The starting design is a 64-residue minibinder with three helices, set against epoxyqueuosine reductase QueH from Candidatus Glassbacteria. All structures are predicted, and the binding outcomes are computed from them rather than measured.

Target sequence: MKHLLLHSCCAPCSPYVIRKLAEEYRVTVFFYNPNIHGPAEYELRLTEIRRLCAALGVELIEGGYDPDRYFARVGPLAFSGEGGERCSECFRLRLEEACQVARQIGASVVATTLSVSPHKKTRQINSQGRSAAGKYEGLAFLEADFKKKEGYRISCELSREYGFYRQNYCGCIFSKAESERRDNTDPAPPRG

Starting binder sequence: QYPYFSESSLKFFEKLAKMADKEGNSSLAKKFYEKVKKYKEKYGDELSWEDFYELLIEFLNLKR

Computed backbone of the complex, before any changes:
Amino acid sequence: MKHLLLHSCCAPCSPYVIRKLAEEYRVTVFFYNPNIHGPAEYELRLTEIRRLCAALGVELIEGGYDPDRYFARVGPLAFSGEGGERCSECFRLRLEEACQVARQIGASVVATTLSVSPHKKTRQINSQGRSAAGKYEGLAFLEADFKKKEGYRISCELSREYGFYRQNYCGCIFSKAESERRDNTDPAPPRG
Amino acid sequence: QYPYFSESSLKFFEKLAKMADKEGNSSLAKKFYEKVKKYKEKYGDELSWEDFYELLIEFLNLKR
Repeated sequence: MKHLLLHSCCAPCSPYVIRKLAEEYRVTVFFYNPNIHGPAEYELRLTEIRRLCAALGVELIEGGYDPDRYFARVGPLAFSGEGGERCSECFRLRLEEACQVARQIGASVVATTLSVSPHKKTRQINSQGRSAAGKYEGLAFLEADFKKKEGYRISCELSREYGFYRQNYCGCIFSKAESERRDNTDPAPPRG
Repeated sequence: QYPYFSESSLKFFEKLAKMADKEGNSSLAKKFYEKVKKYKEKYGDELSWEDFYELLIEFLNLKR
């Protein structure tokens, strides 16, 4: 089987994608999310992906907590609005690191759980992933839409089974501000 | 409380005020600088993660 590095934005998005990809690939999960604001929120989300990977017997690589890099990249875009240039740069940062790590471990394919959320633009994510992987000969980005029909529903069901922390924002300071205004009236998919 | 990241948190907000000024919104930039000054007097140059969040909320509210 080809070796695939799966960038995981959060634990709730991950079980369905891991199960699906493990049918064709040797999967290594990569947790790198420097956008998560504050060590307490970061440790909570990291603990969840650790628990999931241990339960599934899947290798986990931890990318480390790197908020300085996040703010250096997105600071000039602070007011661009949710889903705009700031989020595109945030995806780029995470997917560039995933591709670099994939090269280091000899993986030939990179994928991400970012596109599981209906609140994230799949085209924007795939564009950044394709561009990042294109910097490395022999590395491909798997352009998949894991949220279609069953994927979102299955992800929600598995999240409940594992008892994951219910995330109503992606973890960044800007998304946190927006989520506190929405009220928690509907369970939202992981926004990782 | 967790350790602060390496870049001064008030410098981040000063950069945002400078961006507003460059975009021709000197009234907003002045309001941003006034908030930074108040936070610096109260907390010093480095903010806790919680105070960083609170100052960002004030900036977002002023941008409206």

In the binder's opening loop, Tyr2 rests on target Pro39 and Ser6 hydrogen-bonds to target Asp68. Binder Phe12, in the first helix, covers target Phe71 and Gly75, while binder Leu16, Phe32, Leu60 and Lys63 gather around target Phe79. The third helix runs from target His37 past Ile173 to Glu180 and Arg181. Each mutant is compared with the parent sequence, meaning the best binder so far.

With Y2W, S6A, F32Q and L56P, the predicted affinity for the target falls. No reliable pose emerges, so the cause must be inferred. Alanine lacks the hydroxyl that binder Ser6 offers to target Asp68, and proline may distort the third helix where it meets target Ile173 and Phe174.

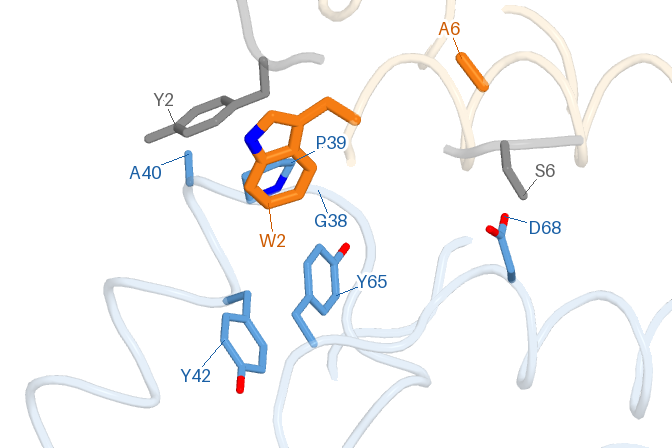
Y2W and S6A are overlaid on the parent pose near target Pro39 and Asp68, with old side chains gray, new ones orange and target residues blue. In every panel, a dashed line is a polar contact in that particular model; the text follows the consensus of the predictions, so the two can differ.

The computed outcome for E7R, L16F, F32M and L60F is a large loss in binding. The binder can no longer be placed with confidence. Three of these edits surround target Phe79, where exchanging two leucines for aromatic rings may cause crowding.

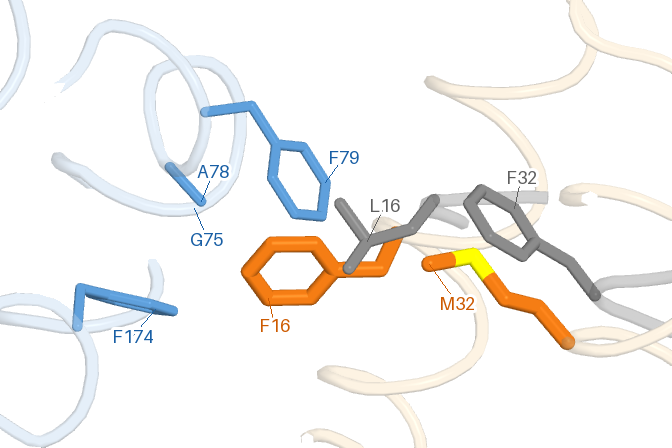
L16F and F32M appear beside target Ala78, Phe79 and Phe174.

The mutant with Y2H, F12W, L16I and L60R is predicted to bind far worse, and its pose is uncertain. Tryptophan may be too bulky for the surface at target Phe71 and Gly75, and arginine puts a charge where leucine lay against target Phe79.

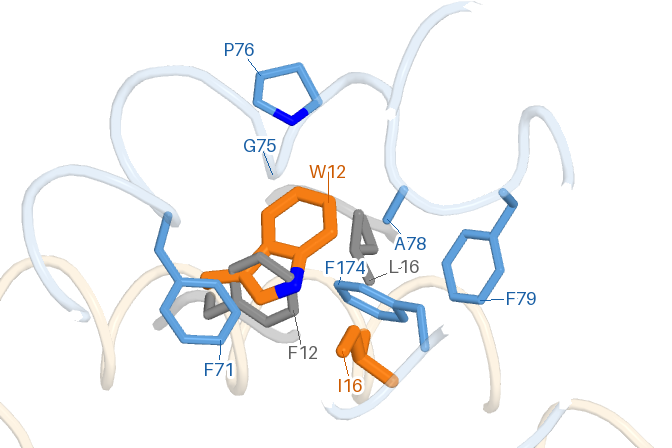
F12W and L16I are drawn with target Phe71, Gly75 and Phe79.

Carrying S8M and W49F, the binder outperforms the parent sequence in modelled binding. Binder Ser8 has no steady partner, whereas Met8 reaches target His37, Pro67 and Phe71 and makes a backbone hydrogen bond with Asp68. Binder Phe49 keeps the tryptophan's packing against target His37, Gly38 and Pro39 and adds Ile173, but gives up Pro67 and a backbone bond to His37. The extra nonpolar surface covered by methionine plausibly helps, although neither edit is tested alone. Both are carried forward.

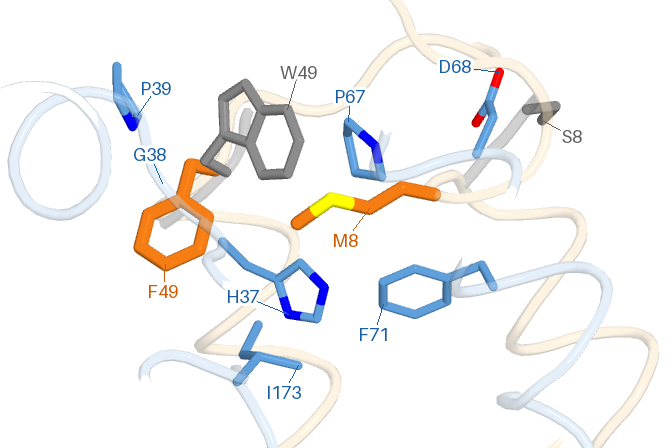
S8M and W49F are shown among target His37, Pro39, Pro67, Phe71 and Ile173.

Against this new baseline, E7K with N61D lowers predicted affinity. Binder Asp61 turns a hydrogen bond with target Arg181 into a salt bridge. However, binder Lys7 only grazes target Asp68, and the backbone bonds to that residue from binder positions 6 and 7 disappear. The looser loop appears to outweigh the new charge pair.

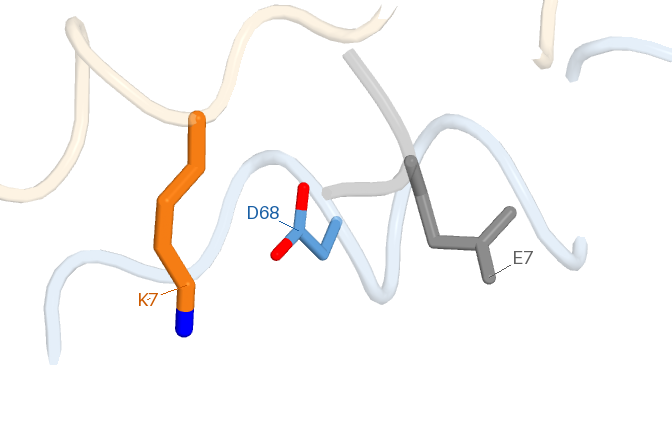
E7K is shown near target Asp68, with the parent overlaid on the mutant's pose.

The binder with F5Y and K63I is expected to bind less tightly than the parent sequence. Both new side chains keep their predecessors' target partners: Tyr65, Pro67 and Asp68 for the tyrosine, and Phe79 for the isoleucine. Elsewhere the first helix loses some packing and binder Leu56 gains some, so the contacts offer no clear explanation.

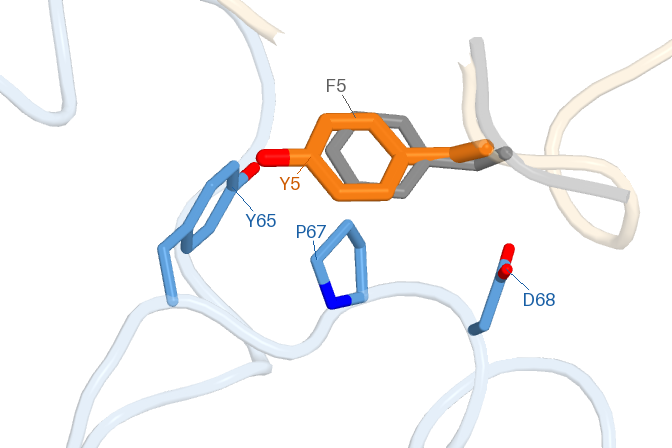
F5Y is drawn beside target Tyr65, Pro67 and Asp68.

With F12L and I57P, computed affinity drops sharply, and no dependable pose remains. Leucine replaces a ring that spans target Phe71, Gly75, Ala78 and Phe174. Binder Ile57 has little contact to lose, so any harm from proline probably comes through disruption of the third helix.

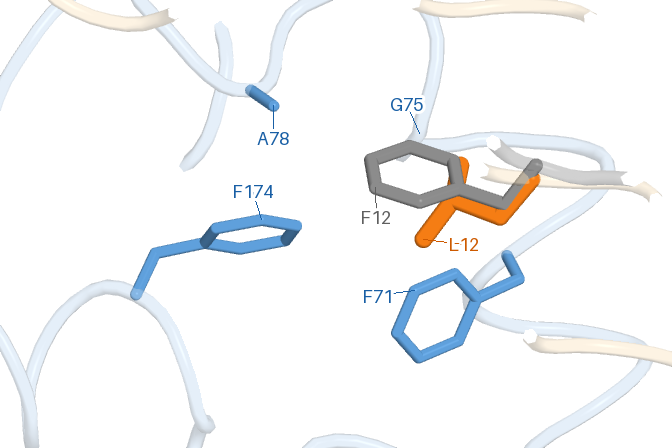
F12L is overlaid on the parent pose by target Phe71, Gly75, Ala78 and Phe174.

For E7L and I57V, the predicted result is a loss in binding. Binder Val57, like the isoleucine, only brushes the target. Binder Leu7 loses the glutamate's packing and backbone bond at target Asp68, and binder Ser6 loses its backbone bond too, again suggesting a loosened loop.

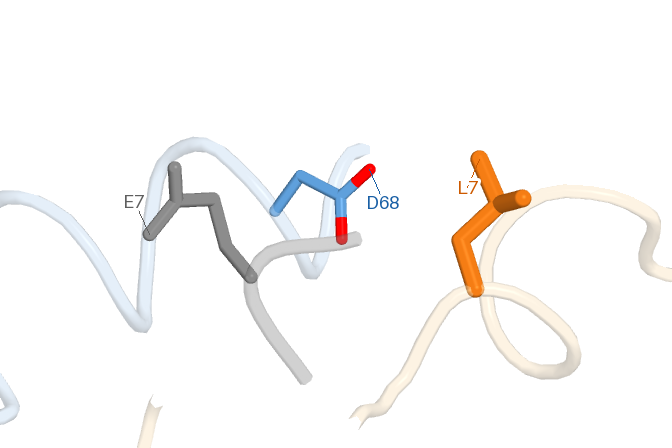
E7L is shown at target Asp68, with the parent overlaid on the mutant's pose.

The mutant combining F12L, L16A, F52R and Y53S binds worse in the prediction, and its pose shifts. Binder Ala16 scarcely reaches target Phe79, and binder Arg52 finds no steady partner where phenylalanine lay against target Phe71 and Ile173. Binder Ser53 bonds to target His37 in place of Glu180. Removing so much nonpolar packing at once is the likely cost.

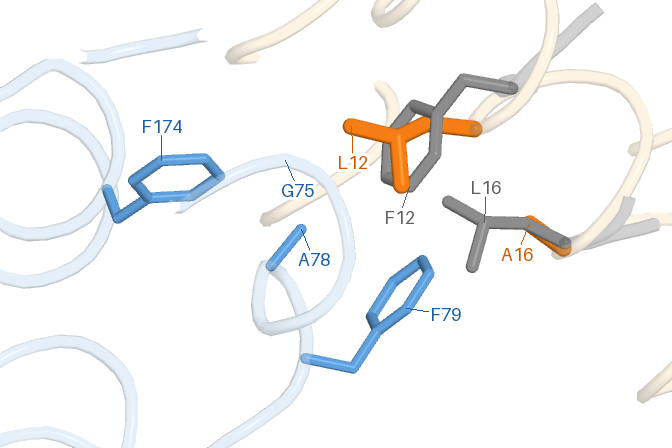
F12L and L16A appear near target Ala78 and Phe79, with the parent overlaid on the mutant's pose.

Carrying F12Y and F52Y, the binder falls far short of the parent sequence in predicted binding and has no trustworthy pose. Each edit adds only a hydroxyl, but both rings face nonpolar surface around target Phe71, where a polar group may lack room or a hydrogen-bond partner.

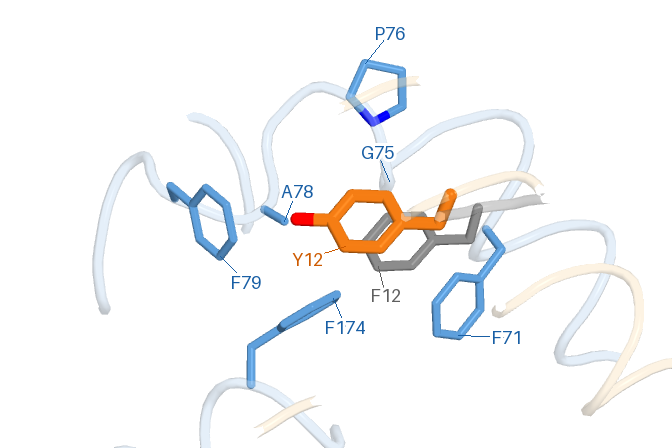
F12Y is overlaid on the parent pose beside target Phe71, Gly75 and Phe174.

Relative to the parent sequence, E7R with Y53F greatly lowers computed affinity, leaving the pose unresolved. Phenylalanine cannot make the hydrogen bond from binder Tyr53 to target Glu180, and arginine may unsettle the loop at target Asp68. Their effects cannot be separated.

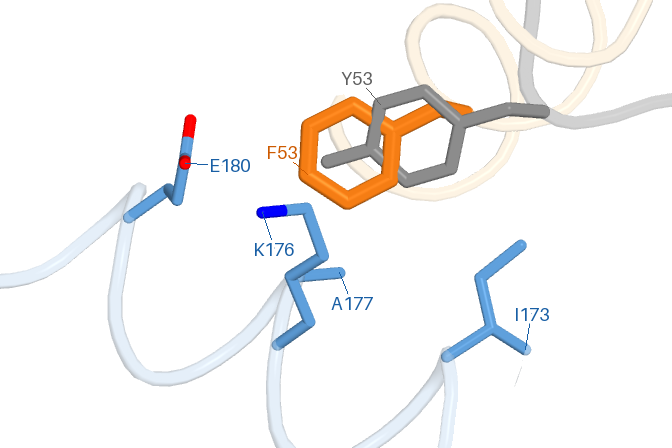
Y53F is drawn with target Ile173, Lys176, Ala177 and Glu180.

The binder with F5Y, M8D, F12M and Y53F is expected to hold the target less tightly. Binder Asp8 loses all the methionine's steady contacts, perhaps because its charge suits neither the nonpolar patch nor nearby target Asp68. Binder Phe53 lacks the bond to target Glu180. Binder Met12 keeps only target Phe71 and Gly75, while binder Tyr5 moves to target His37 and Phe71.

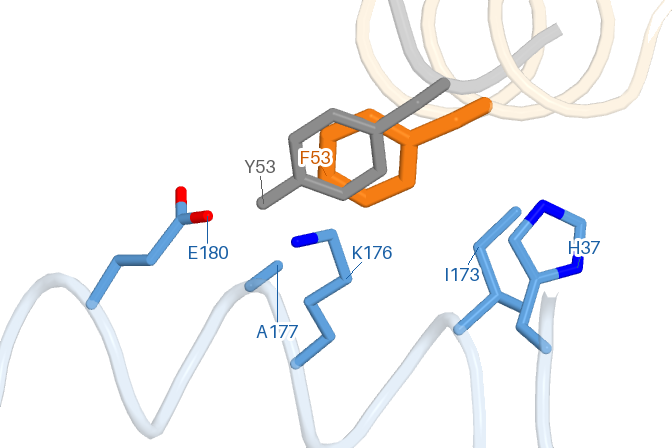
Y53F is shown among target His37, Ile173, Lys176 and Glu180.

With E7D, F12W, L16M and L60H, predicted affinity falls steeply. The pose is too uncertain to assign contacts, but the result again fits limited room at binder position 12 and a preference for leucine beside target Phe79.

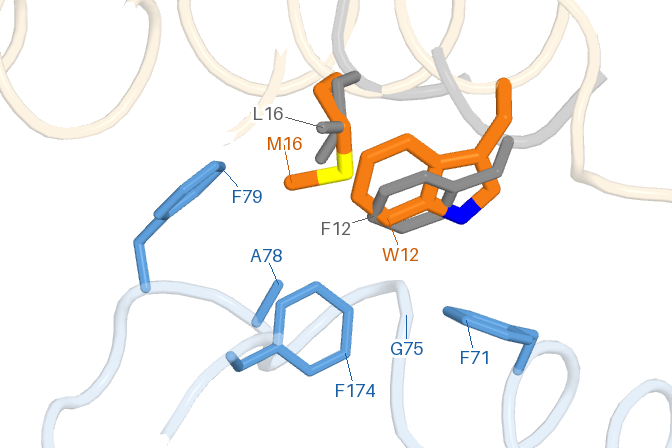
F12W and L16M appear with target Phe71, Gly75, Phe79 and Phe174.

The computed outcome for F5T, E7K, F12M and L56Y is a gain in binding. Binder Tyr56 keeps the leucine's contacts with target Ile173 and Phe174 and adds Ala177. Binder Met12 lies against target Phe71, Gly75 and Phe174, while binder Lys15 and Leu16 newly reach target Pro76. Binder Thr5 and Lys7 make little or no contact, and backbone bonds to target Asp68 are lost, so broader helix packing seems to compensate for a looser loop. E7K and F12M also occur in earlier, weaker-ranked mutants, a reminder that a group's result need not apply to each member. All four edits are carried forward.

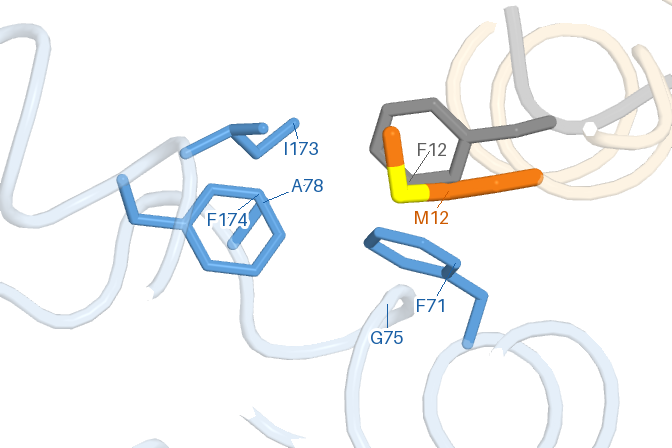
F12M is drawn beside target Phe71, Gly75, Ala78 and Phe174.

The mutant with F52M and K63R is predicted to bind better than this parent sequence. Binder Met52 keeps target Phe71 and trades Ile173 for His37, while binder Arg63 lies against target Phe79 as the lysine did. Binder Phe49 and Tyr53 also leave target Ile173, but binder Tyr4 gains target Pro39, and binder Ser6 gains target Phe71 and a hydrogen bond to Asp68. Flexible methionine may let the binder settle toward its loop, though neither edit is isolated. Both are kept.

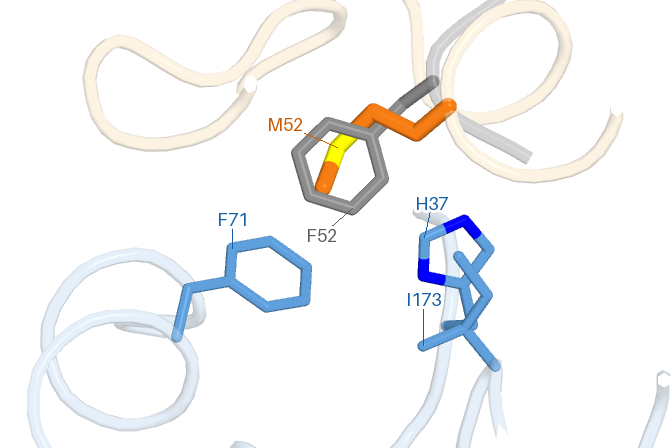
F52M is shown with target His37, Phe71 and Ile173.

This last mutant is the best design overall, carrying F5T, E7K, S8M, F12M, W49F, F52M, L56Y and K63R. It is predicted to bind far better than the starting design, with a confidently modelled interface.

Final binder sequence: QYPYTSKMSLKMFEKLAKMADKEGNSSLAKKFYEKVKKYKEKYGDELSFEDMYELYIEFLNLRR

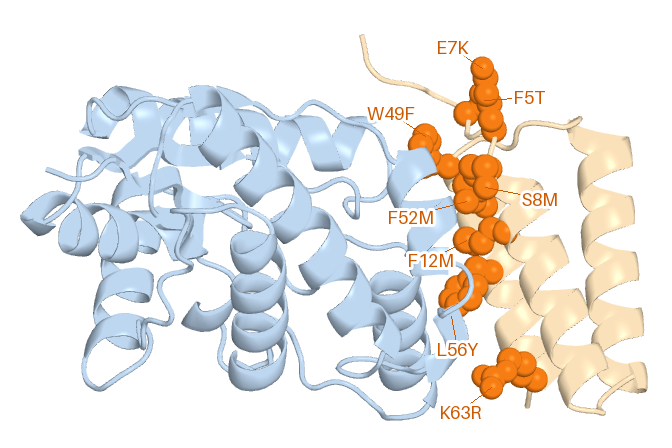
The final complex has the target in pale blue, the binder in pale orange and side chains that differ from the start as orange spheres.

The predictions favor a binder that covers target Phe71 with flexible nonpolar side chains, here methionines at positions 8, 12 and 52, and sets its Phe49 against target His37 through Pro39. Around target Phe79 they favor binder Leu16, Phe32 and Leu60, with the long side chain of Arg63 alongside. Binder Tyr56 links that patch to target Ile173, Phe174 and Ala177. Polar support comes from binder Tyr53 bonding to target Glu180, binder Asn61 to target Arg181, and binder positions 6 to 8 to target Asp68, largely through backbone hydrogen bonds.

Because every mutant combines edits, the cautions are inferences. The predictions disfavor proline in the binder's third helix, tryptophan, tyrosine or leucine at position 12, charged or more polar replacements at positions 8, 52 and 60, and removal of the hydroxyl from binder Tyr53.